# Mutating a minibinder against a BolA-like protein

The target, a BolA-like protein from Saccharomycetales: MWKIAIRRYTTLGLDPAEKHIYDKLQKALDPKSLFVKDVSGGCGSMYAINIESKAFNGINVVKQHRLVNSILKDEISKWHGLQLVTKPVKD

The starting design, an 88-residue minibinder: MPKFMFLEEGPFDKKNPKKSMKKLIKKVTKKYPFLDKKKIEKRIDELPSDIKPQSYYVFIKTKDGKEYAVIFIPDKNGNARVYLEQLN

In silico complex, binder last:
């Protein structure tokens, strides 16, 4: 009899750099959902990030993205690129 | 120069995002020569092809040590806006 592994919004399966970015965004934005992936083949230079958070409510997409950039300022200085999705939380 | 500014708007084919970004950057770097076209194009080439984000960022550093994000935000009408953000 097999057990179904429960996957949750956790750092399980993240490499150390992905976990660092994930934890920083989790603390700063308290997101409803958060996805962080190194898309540079493990080089740590290119990320895809998808964030759903109440912190984005009432501000436009440009301002949402700038908020993320300000949180990740030190990390971004080492990156070559980013593919970003931000979503307000609908209530 | 403002830390965040609009640079350009033009056609953007979501099926060919890198080609579209390169066309936009050709126009941008004519207007803003401190932005190195070849360096930006290299960063664009490094982007993955299999993700459809709200925005594409490429990061560059200029000779004076300033760090910039070049940001492409596609719209629903077959265009994109290009922005520049100074990070430091």
């Amino acid at each position: 009899m097999w057990k179904i592994a429960i996957r949750r919004y956790t750092t399980l399966g993240l490499d150390p750099a992905e976990k660092h970015i994930y934890d920083k965004l989790q603390k700063a934005l308290d997101p409803k959902s958060l996805f962080v992936k190194d898309v540079s083949g493990g080089c740590g230079s290119m990320y895809a990030i998808n964030i759903e958070s109440k912190a984005f409510n009432g501000i436009n997409v440009v301002k949402q993205h700038r908020l993320v950039n300000s949180i990740l300022k030190d990390e971004i200085s080492k990156w070559h690129g980013l593919q970003l999705v931000t979503k307000p939380v609908k209530d | 120069m403002p830390k965040f500014m609009f640079l350009e708007e033009g056609p953007f084919d979501k099926k060919n995002p890198k080609k579209s970004m390169k066309k936009l950057i050709k126009k941008v770097t004519k207007k803003y020569p401190f932005l190195d076209k070849k360096k930006i194009e290299k960063r664009i080439d490094e982007l993955p092809s299999d993700i459809k984000p709200q925005s594409y960022y490429v990061f560059i550093k200029t000779k004076d040590g300033k760090e910039y994000a070049v940001i492409f935000i596609p719209d629903k009408n077959g265009n994109a806006r290009v922005y520049l953000e100074q990070l430091n």

The site combined a target strand, running from Gly81 to Thr86, with the preceding Trp79 and His80 and a helical surface bearing Val61, Val62, His65, Arg66, Asn69, Ile76 and Ser77. The binder's second strand lay alongside the target strand, with binder Gln54, Ser55, Tyr57 and Phe59 making backbone hydrogen bonds to the target. The binder's second helix met target His80, and the loop after it rested on target Val39, Met46 and Gln83.

Nothing was measured in the laboratory: all structures and effects on binding are computed predictions. Each variant was made from, and compared with, the working design, meaning the best one found up to that point.

## Ala69Leu

Binder Ala69, on the third strand, had no consistent contact with the target. Mutating it to leucine was predicted to destabilize the complex.

The leucine reached target Asn69 and Ile76, and binder Leu87 gained a backbone hydrogen bond to target Lys73. The extra bulk may have crowded the interface despite these contacts. Alanine stayed.

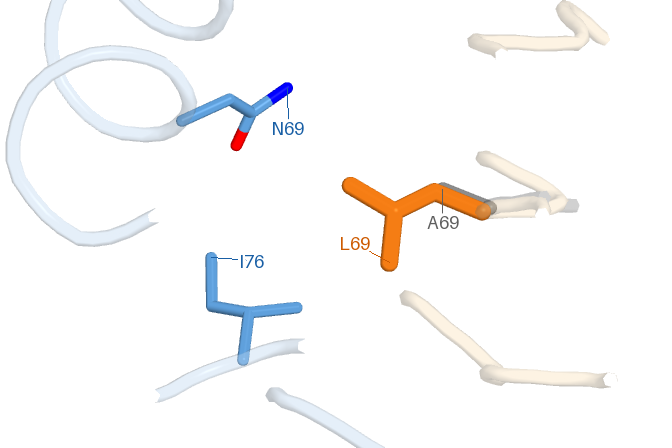
Ala69Leu beside target Asn69 and Ile76, with the old side chain in gray, the new one in orange and target residues in blue. Dashes in these pictures mark polar contacts in a single prediction; only those that persist from model to model count as bonds in the text.

## Ile51Gly

Binder Ile51 sat in the loop before the second strand, against target Gln83. The Ile51Gly variant's predicted affinity increased, and it became the working design.

Glycine hardly reached Gln83, so the contacts did not explain the gain. Glycine allows backbone angles that isoleucine resists, and may have relaxed the loop.

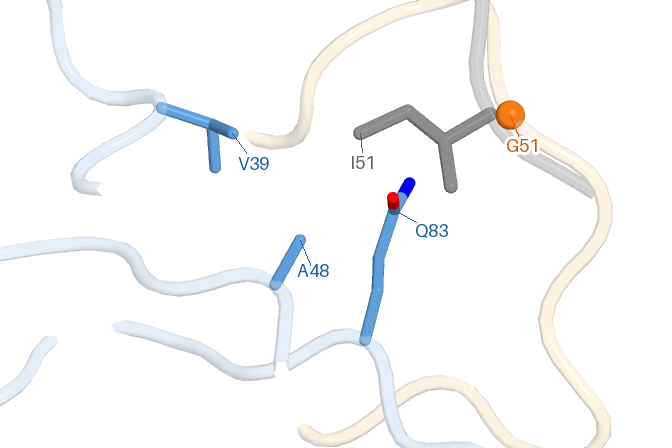
Ile51Gly with target Val39, Ala48 and Gln83.

## Ala69Leu on the Gly51 background

Binder Ala69, still without a lasting target contact, was again changed to leucine. With this mutation, binding was expected to be poorer, and it was dropped.

Leucine met target Asn69 and Ile76 as before. Some contacts formed elsewhere, but binder Phe59 lost its packing against target Ile76, Gly81 and Leu82 while picking up Ser77. The leucine may have competed with that ring for room.

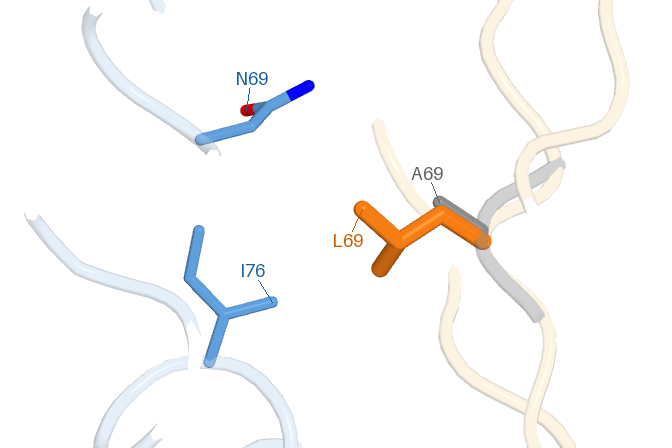
Ala69Leu near target Asn69 and Ile76.

## Glu67Ile

Binder Glu67, on the third strand, only grazed target Ser77. Put simply, Glu67Ile was predicted to leave the binder sticking about as tightly as before.

Isoleucine packed against Ser77, and other contacts appeared, including binder Leu87 with target Ile76. A hydrophobic side chain probably gains little from covering a small polar serine. Glutamate was retained.

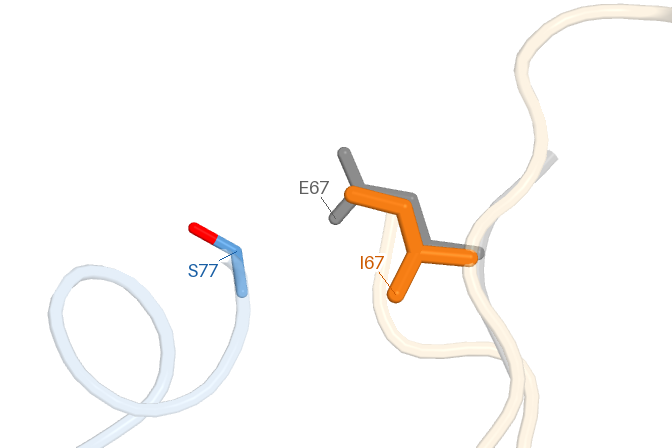
Glu67Ile next to target Ser77.

## Ile73Met

Binder Ile73, farther along the third strand, made only glancing contact with target Val62. In the model, Ile73Met seemed to help binding, and it joined Gly51 in the working design.

Methionine lay against both Val61 and Val62 of the target. Being longer, unbranched and flexible, it probably reached a hydrophobic patch that isoleucine could not cover.

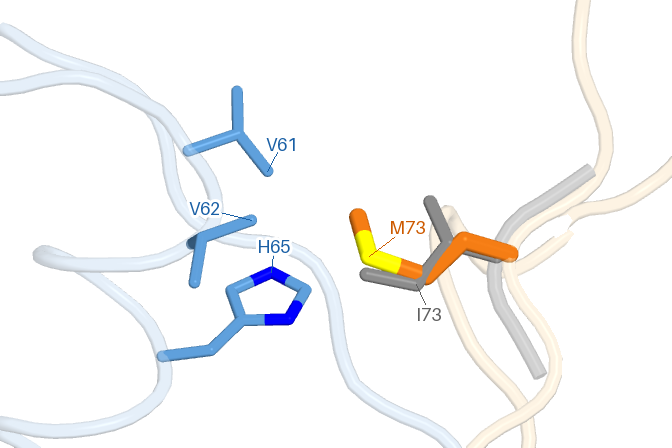
Ile73Met with target Val61, Val62 and His65.

## Ser55Val

Binder Ser55, on the second strand, hydrogen-bonded to target His65 and paired with the backbone of target Leu84. The computed outcome of Ser55Val was a less stable complex.

Valine kept the backbone pairing and touched His65, but had no hydroxyl to offer it. Neighboring binder Gln54 also lost its hydrogen bonds to His65 and to the backbones of target Leu84 and Thr86. The branched side chain likely disturbed this polar network, and serine stayed.

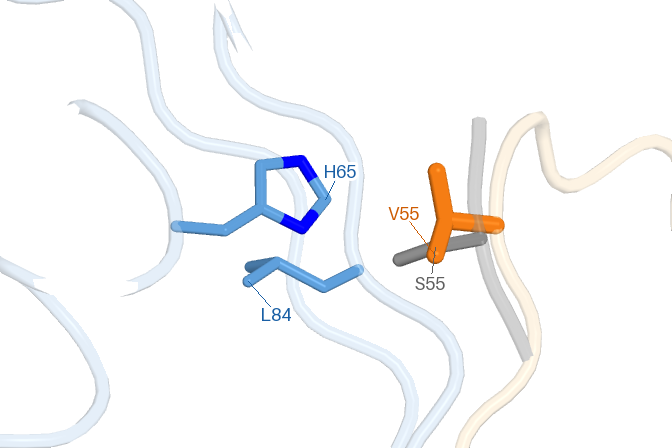
Ser55Val beside target His65 and Leu84.

## Ser55Leu

The same binder serine, with its bonds to target His65 and Leu84, was next replaced by leucine. This variant's predicted affinity decreased, and it was set aside.

Leucine contacted target Val61 and His65 but kept neither the His65 hydrogen bond nor the backbone pairing, and binder Met73 lost touch with Val61. Together, the valine and leucine results suggested that this position suited a small polar residue.

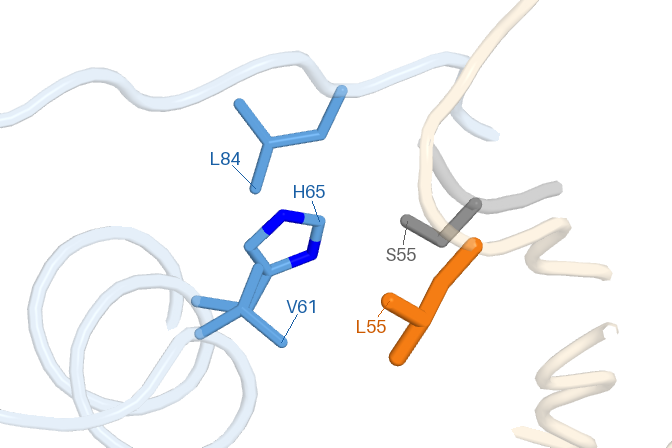
Ser55Leu with target Val61, His65 and Leu84.

## Phe59Arg

Binder Phe59, on the second strand, nestled among target Ile76, Trp79, His80, Gly81 and Leu82 and paired with the His80 backbone. With Phe59Arg, binding was expected to be far poorer.

Arginine kept that pairing and hydrogen-bonded to the backbones of target Ser77 and Trp79, but gave up Ile76, Gly81 and Leu82. The salt bridge from binder Glu85 to target Arg66 also disappeared. The new polar bonds probably could not repay the loss of a ring from a largely hydrophobic pocket. Phenylalanine remained.

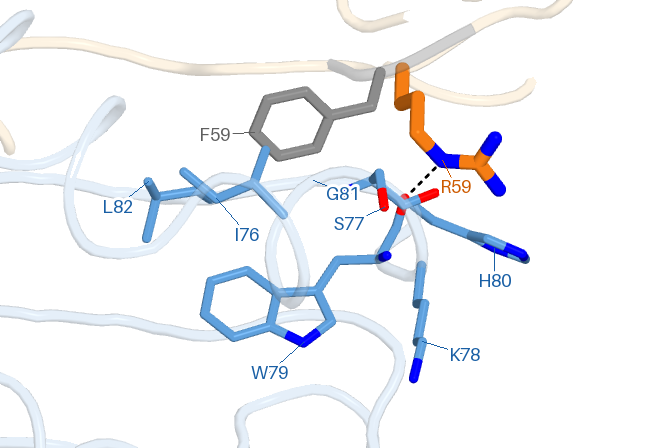
Phe59Arg with the target segment from Ile76 to Leu82.

## Glu46Arg

Binder Glu46, on the second helix, leaned on target His80 and hydrogen-bonded to it. Glu46Arg was predicted to make the binder stick much as before.

Arginine contacted target Met46 instead, while binder Leu47 gained packing against target Gly81. These gains may have offset the lost histidine interaction. The mutation was not carried forward.

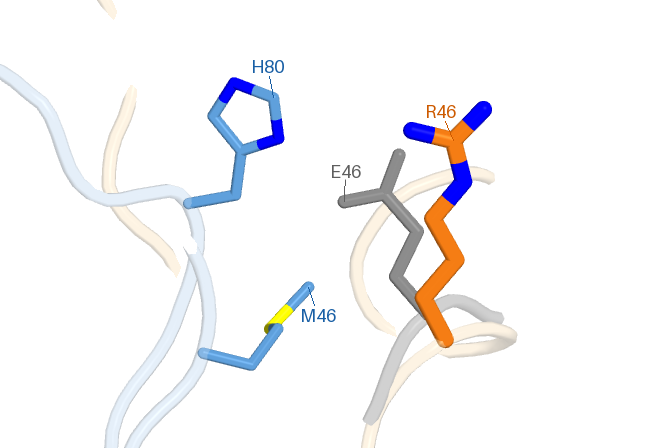
Glu46Arg near target Met46 and His80.

## Pro53Ile

Binder Pro53, in the loop just before the second strand, rested on target Gln83. In the model, Pro53Ile seemed to hurt binding badly, and it was discarded.

Isoleucine still touched Gln83, and new hydrogen bonds formed nearby, but binder Gln54 lost its backbone pairing with target Leu84. Proline's ring restricts the backbone and may have held the start of the strand in position.

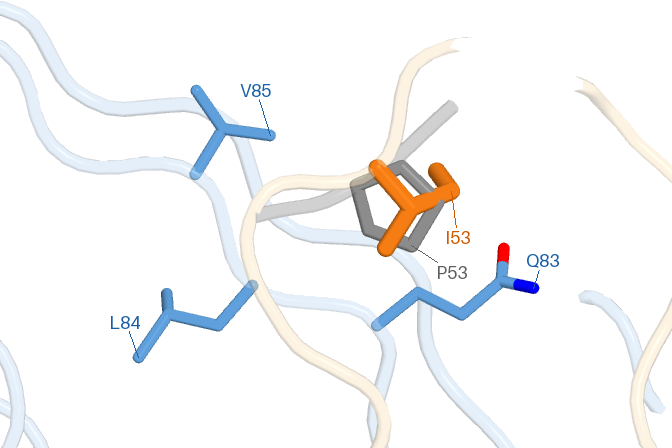
Pro53Ile alongside target Gln83, Leu84 and Val85.

## Tyr57Val

Binder Tyr57, on the second strand, hydrogen-bonded to target Asn69, packed against Asn69, Leu82 and Leu84, and paired with the Leu82 backbone. Tyr57Val left the modelled stability of the complex essentially unchanged.

Valine kept only the interactions with Leu82, while binder Met73 reached target His65 and binder Glu85 packed against target Arg66. The large ring apparently brought little net benefit. With no clear gain, the working design kept tyrosine.

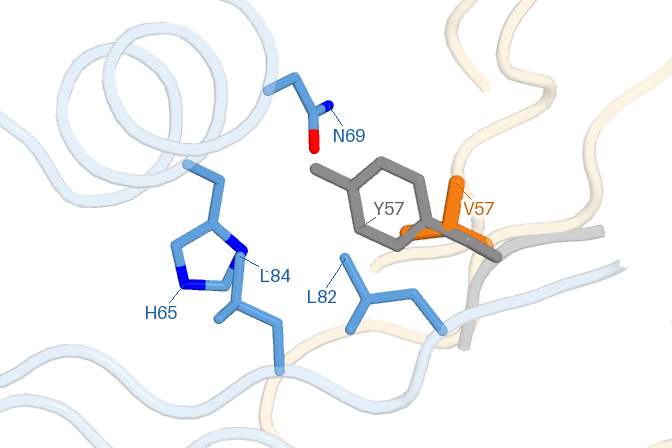
Tyr57Val with target His65, Asn69, Leu82 and Leu84.

## Glu46Lys

Binder Glu46, the helix residue bonded to target His80, was changed to lysine. The variant's predicted affinity was maintained, and the working design did not change.

Like arginine, lysine traded His80 for target Met46, and binder Leu47 again met target Gly81. Since both charge reversals were tolerated, the sign of the charge here probably mattered little.

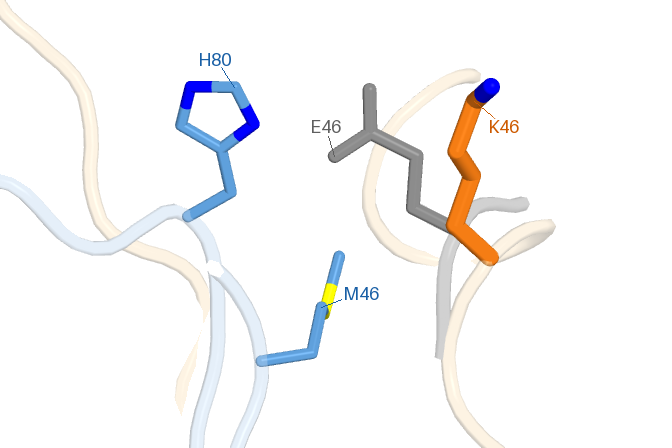
Glu46Lys near target Met46 and His80.

## Phe59Tyr

Phe59Tyr added a hydroxyl to the binder ring seated against target Ile76 and Trp79 through Leu82. With this mutation, binding was expected to be comparable.

Tyrosine preserved the ring's contacts and hydrogen-bonded to target Asn69, but binder Glu85 lost its own bond to that residue. One partner may simply have replaced another while the aromatic packing held. Phenylalanine was kept.

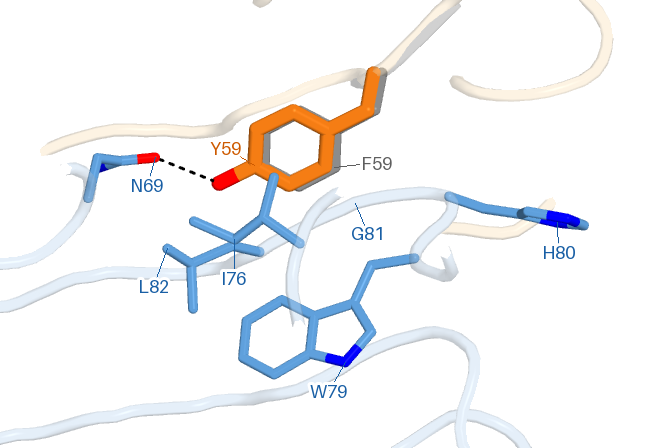
Phe59Tyr among target Asn69, Ile76, Trp79, His80, Gly81 and Leu82.

## Phe4Leu

Binder Phe4, on the first strand, lay against target Val62 and Arg66. In short, Phe4Leu was predicted to leave the binder holding on about as well as before.

Leucine only brushed those residues, and the hydrogen bond from binder Glu85 to target Asn69 was lost. These contacts therefore appeared to contribute little. The mutation was not adopted.

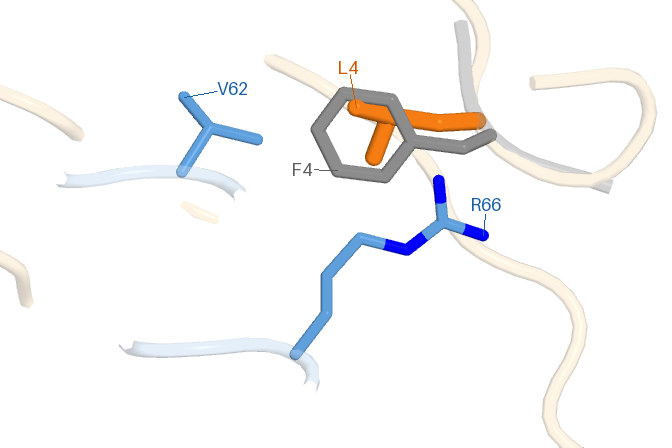
Phe4Leu beside target Val62 and Arg66.

## Asp50Ile

Binder Asp50, in the loop next to Gly51, made a backbone hydrogen bond to target Gln83. Asp50Ile seemed to hurt predicted binding, so aspartate stayed.

Isoleucine lost that bond and scarcely met Gln83. Aspartate fits turns well, whereas a branched hydrophobic residue may have favored a different loop shape.

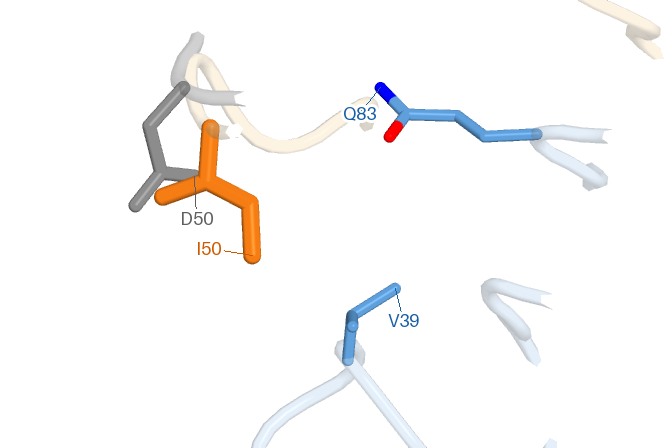
Asp50Ile with target Val39 and Gln83.

## Tyr57Gln

Binder Tyr57, which hydrogen-bonded to target Asn69 and lay against target Leu82 and Leu84, was mutated to glutamine. The predicted outcome was a much more stable complex, and this variant became the working design.

Glutamine kept the Asn69 hydrogen bond, along with the packing and backbone pairing at Leu82. Binder Glu67 gained a hydrogen bond to target Ser77, and binder Met73 reached target His65. Valine had also removed the ring and allowed that Met73 contact, without a predicted benefit. Glutamine's advantage may therefore have come from shedding bulk while still giving Asn69 a polar partner.

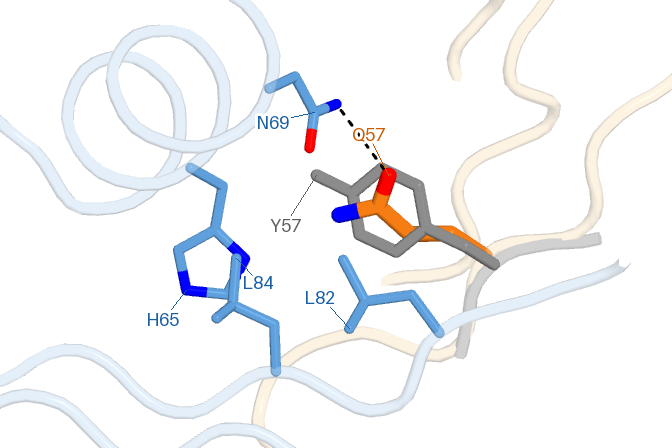
Tyr57Gln with target His65, Asn69, Leu82 and Leu84.

## The final design: Ile51Gly, Tyr57Gln and Ile73Met

The best design overall carried these three mutations and was predicted to bind far better than the starting design, with a confidently modelled interface.

Its sequence: MPKFMFLEEGPFDKKNPKKSMKKLIKKVTKKYPFLDKKKIEKRIDELPSDGKPQSYQVFIKTKDGKEYAVIFMPDKNGNARVYLEQLN

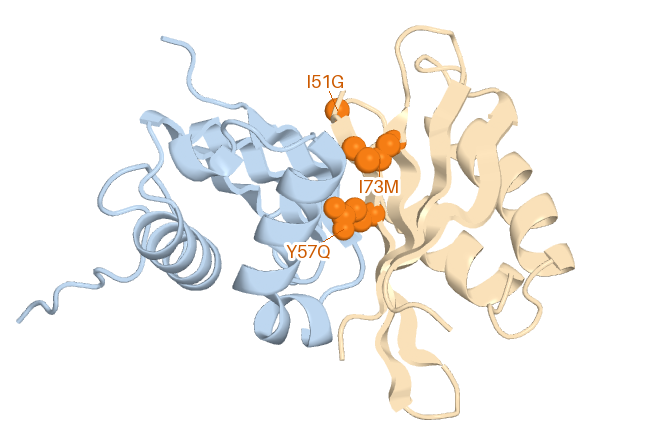
The whole final complex, with the target in pale blue, the binder in pale orange and the side chains that differ from the start as orange spheres.

## What this target wants from a binder

The predictions favored a binder strand paired with the target backbone at His80, Leu82 and Leu84, with polar side chains toward the target's His65 and Asn69. On the binder, that meant Gln54, a small hydrogen-bonding serine at position 55, and glutamine in preference to tyrosine or valine at 57. Hydrophobic side chains were favored at specific places: an aromatic ring at binder position 59 for the pocket around target Ile76 and Leu82, and a long, flexible methionine at 73 for target Val61 and Val62. The binder loop leading into the strand did best with Asp50, Gly51 and Pro53, probably because of the backbone shape they allowed.

Binder positions 4, 46 and 67 tolerated the mutations tried without gaining from them. The predictions argued most strongly against arginine at 59 and isoleucine at 53, and also against isoleucine at 50, valine or leucine at 55, and leucine at 69. Most of those mutations created new contacts, so any added contact is best weighed against the strand pairing, hydrogen bonds and aromatic packing it might displace.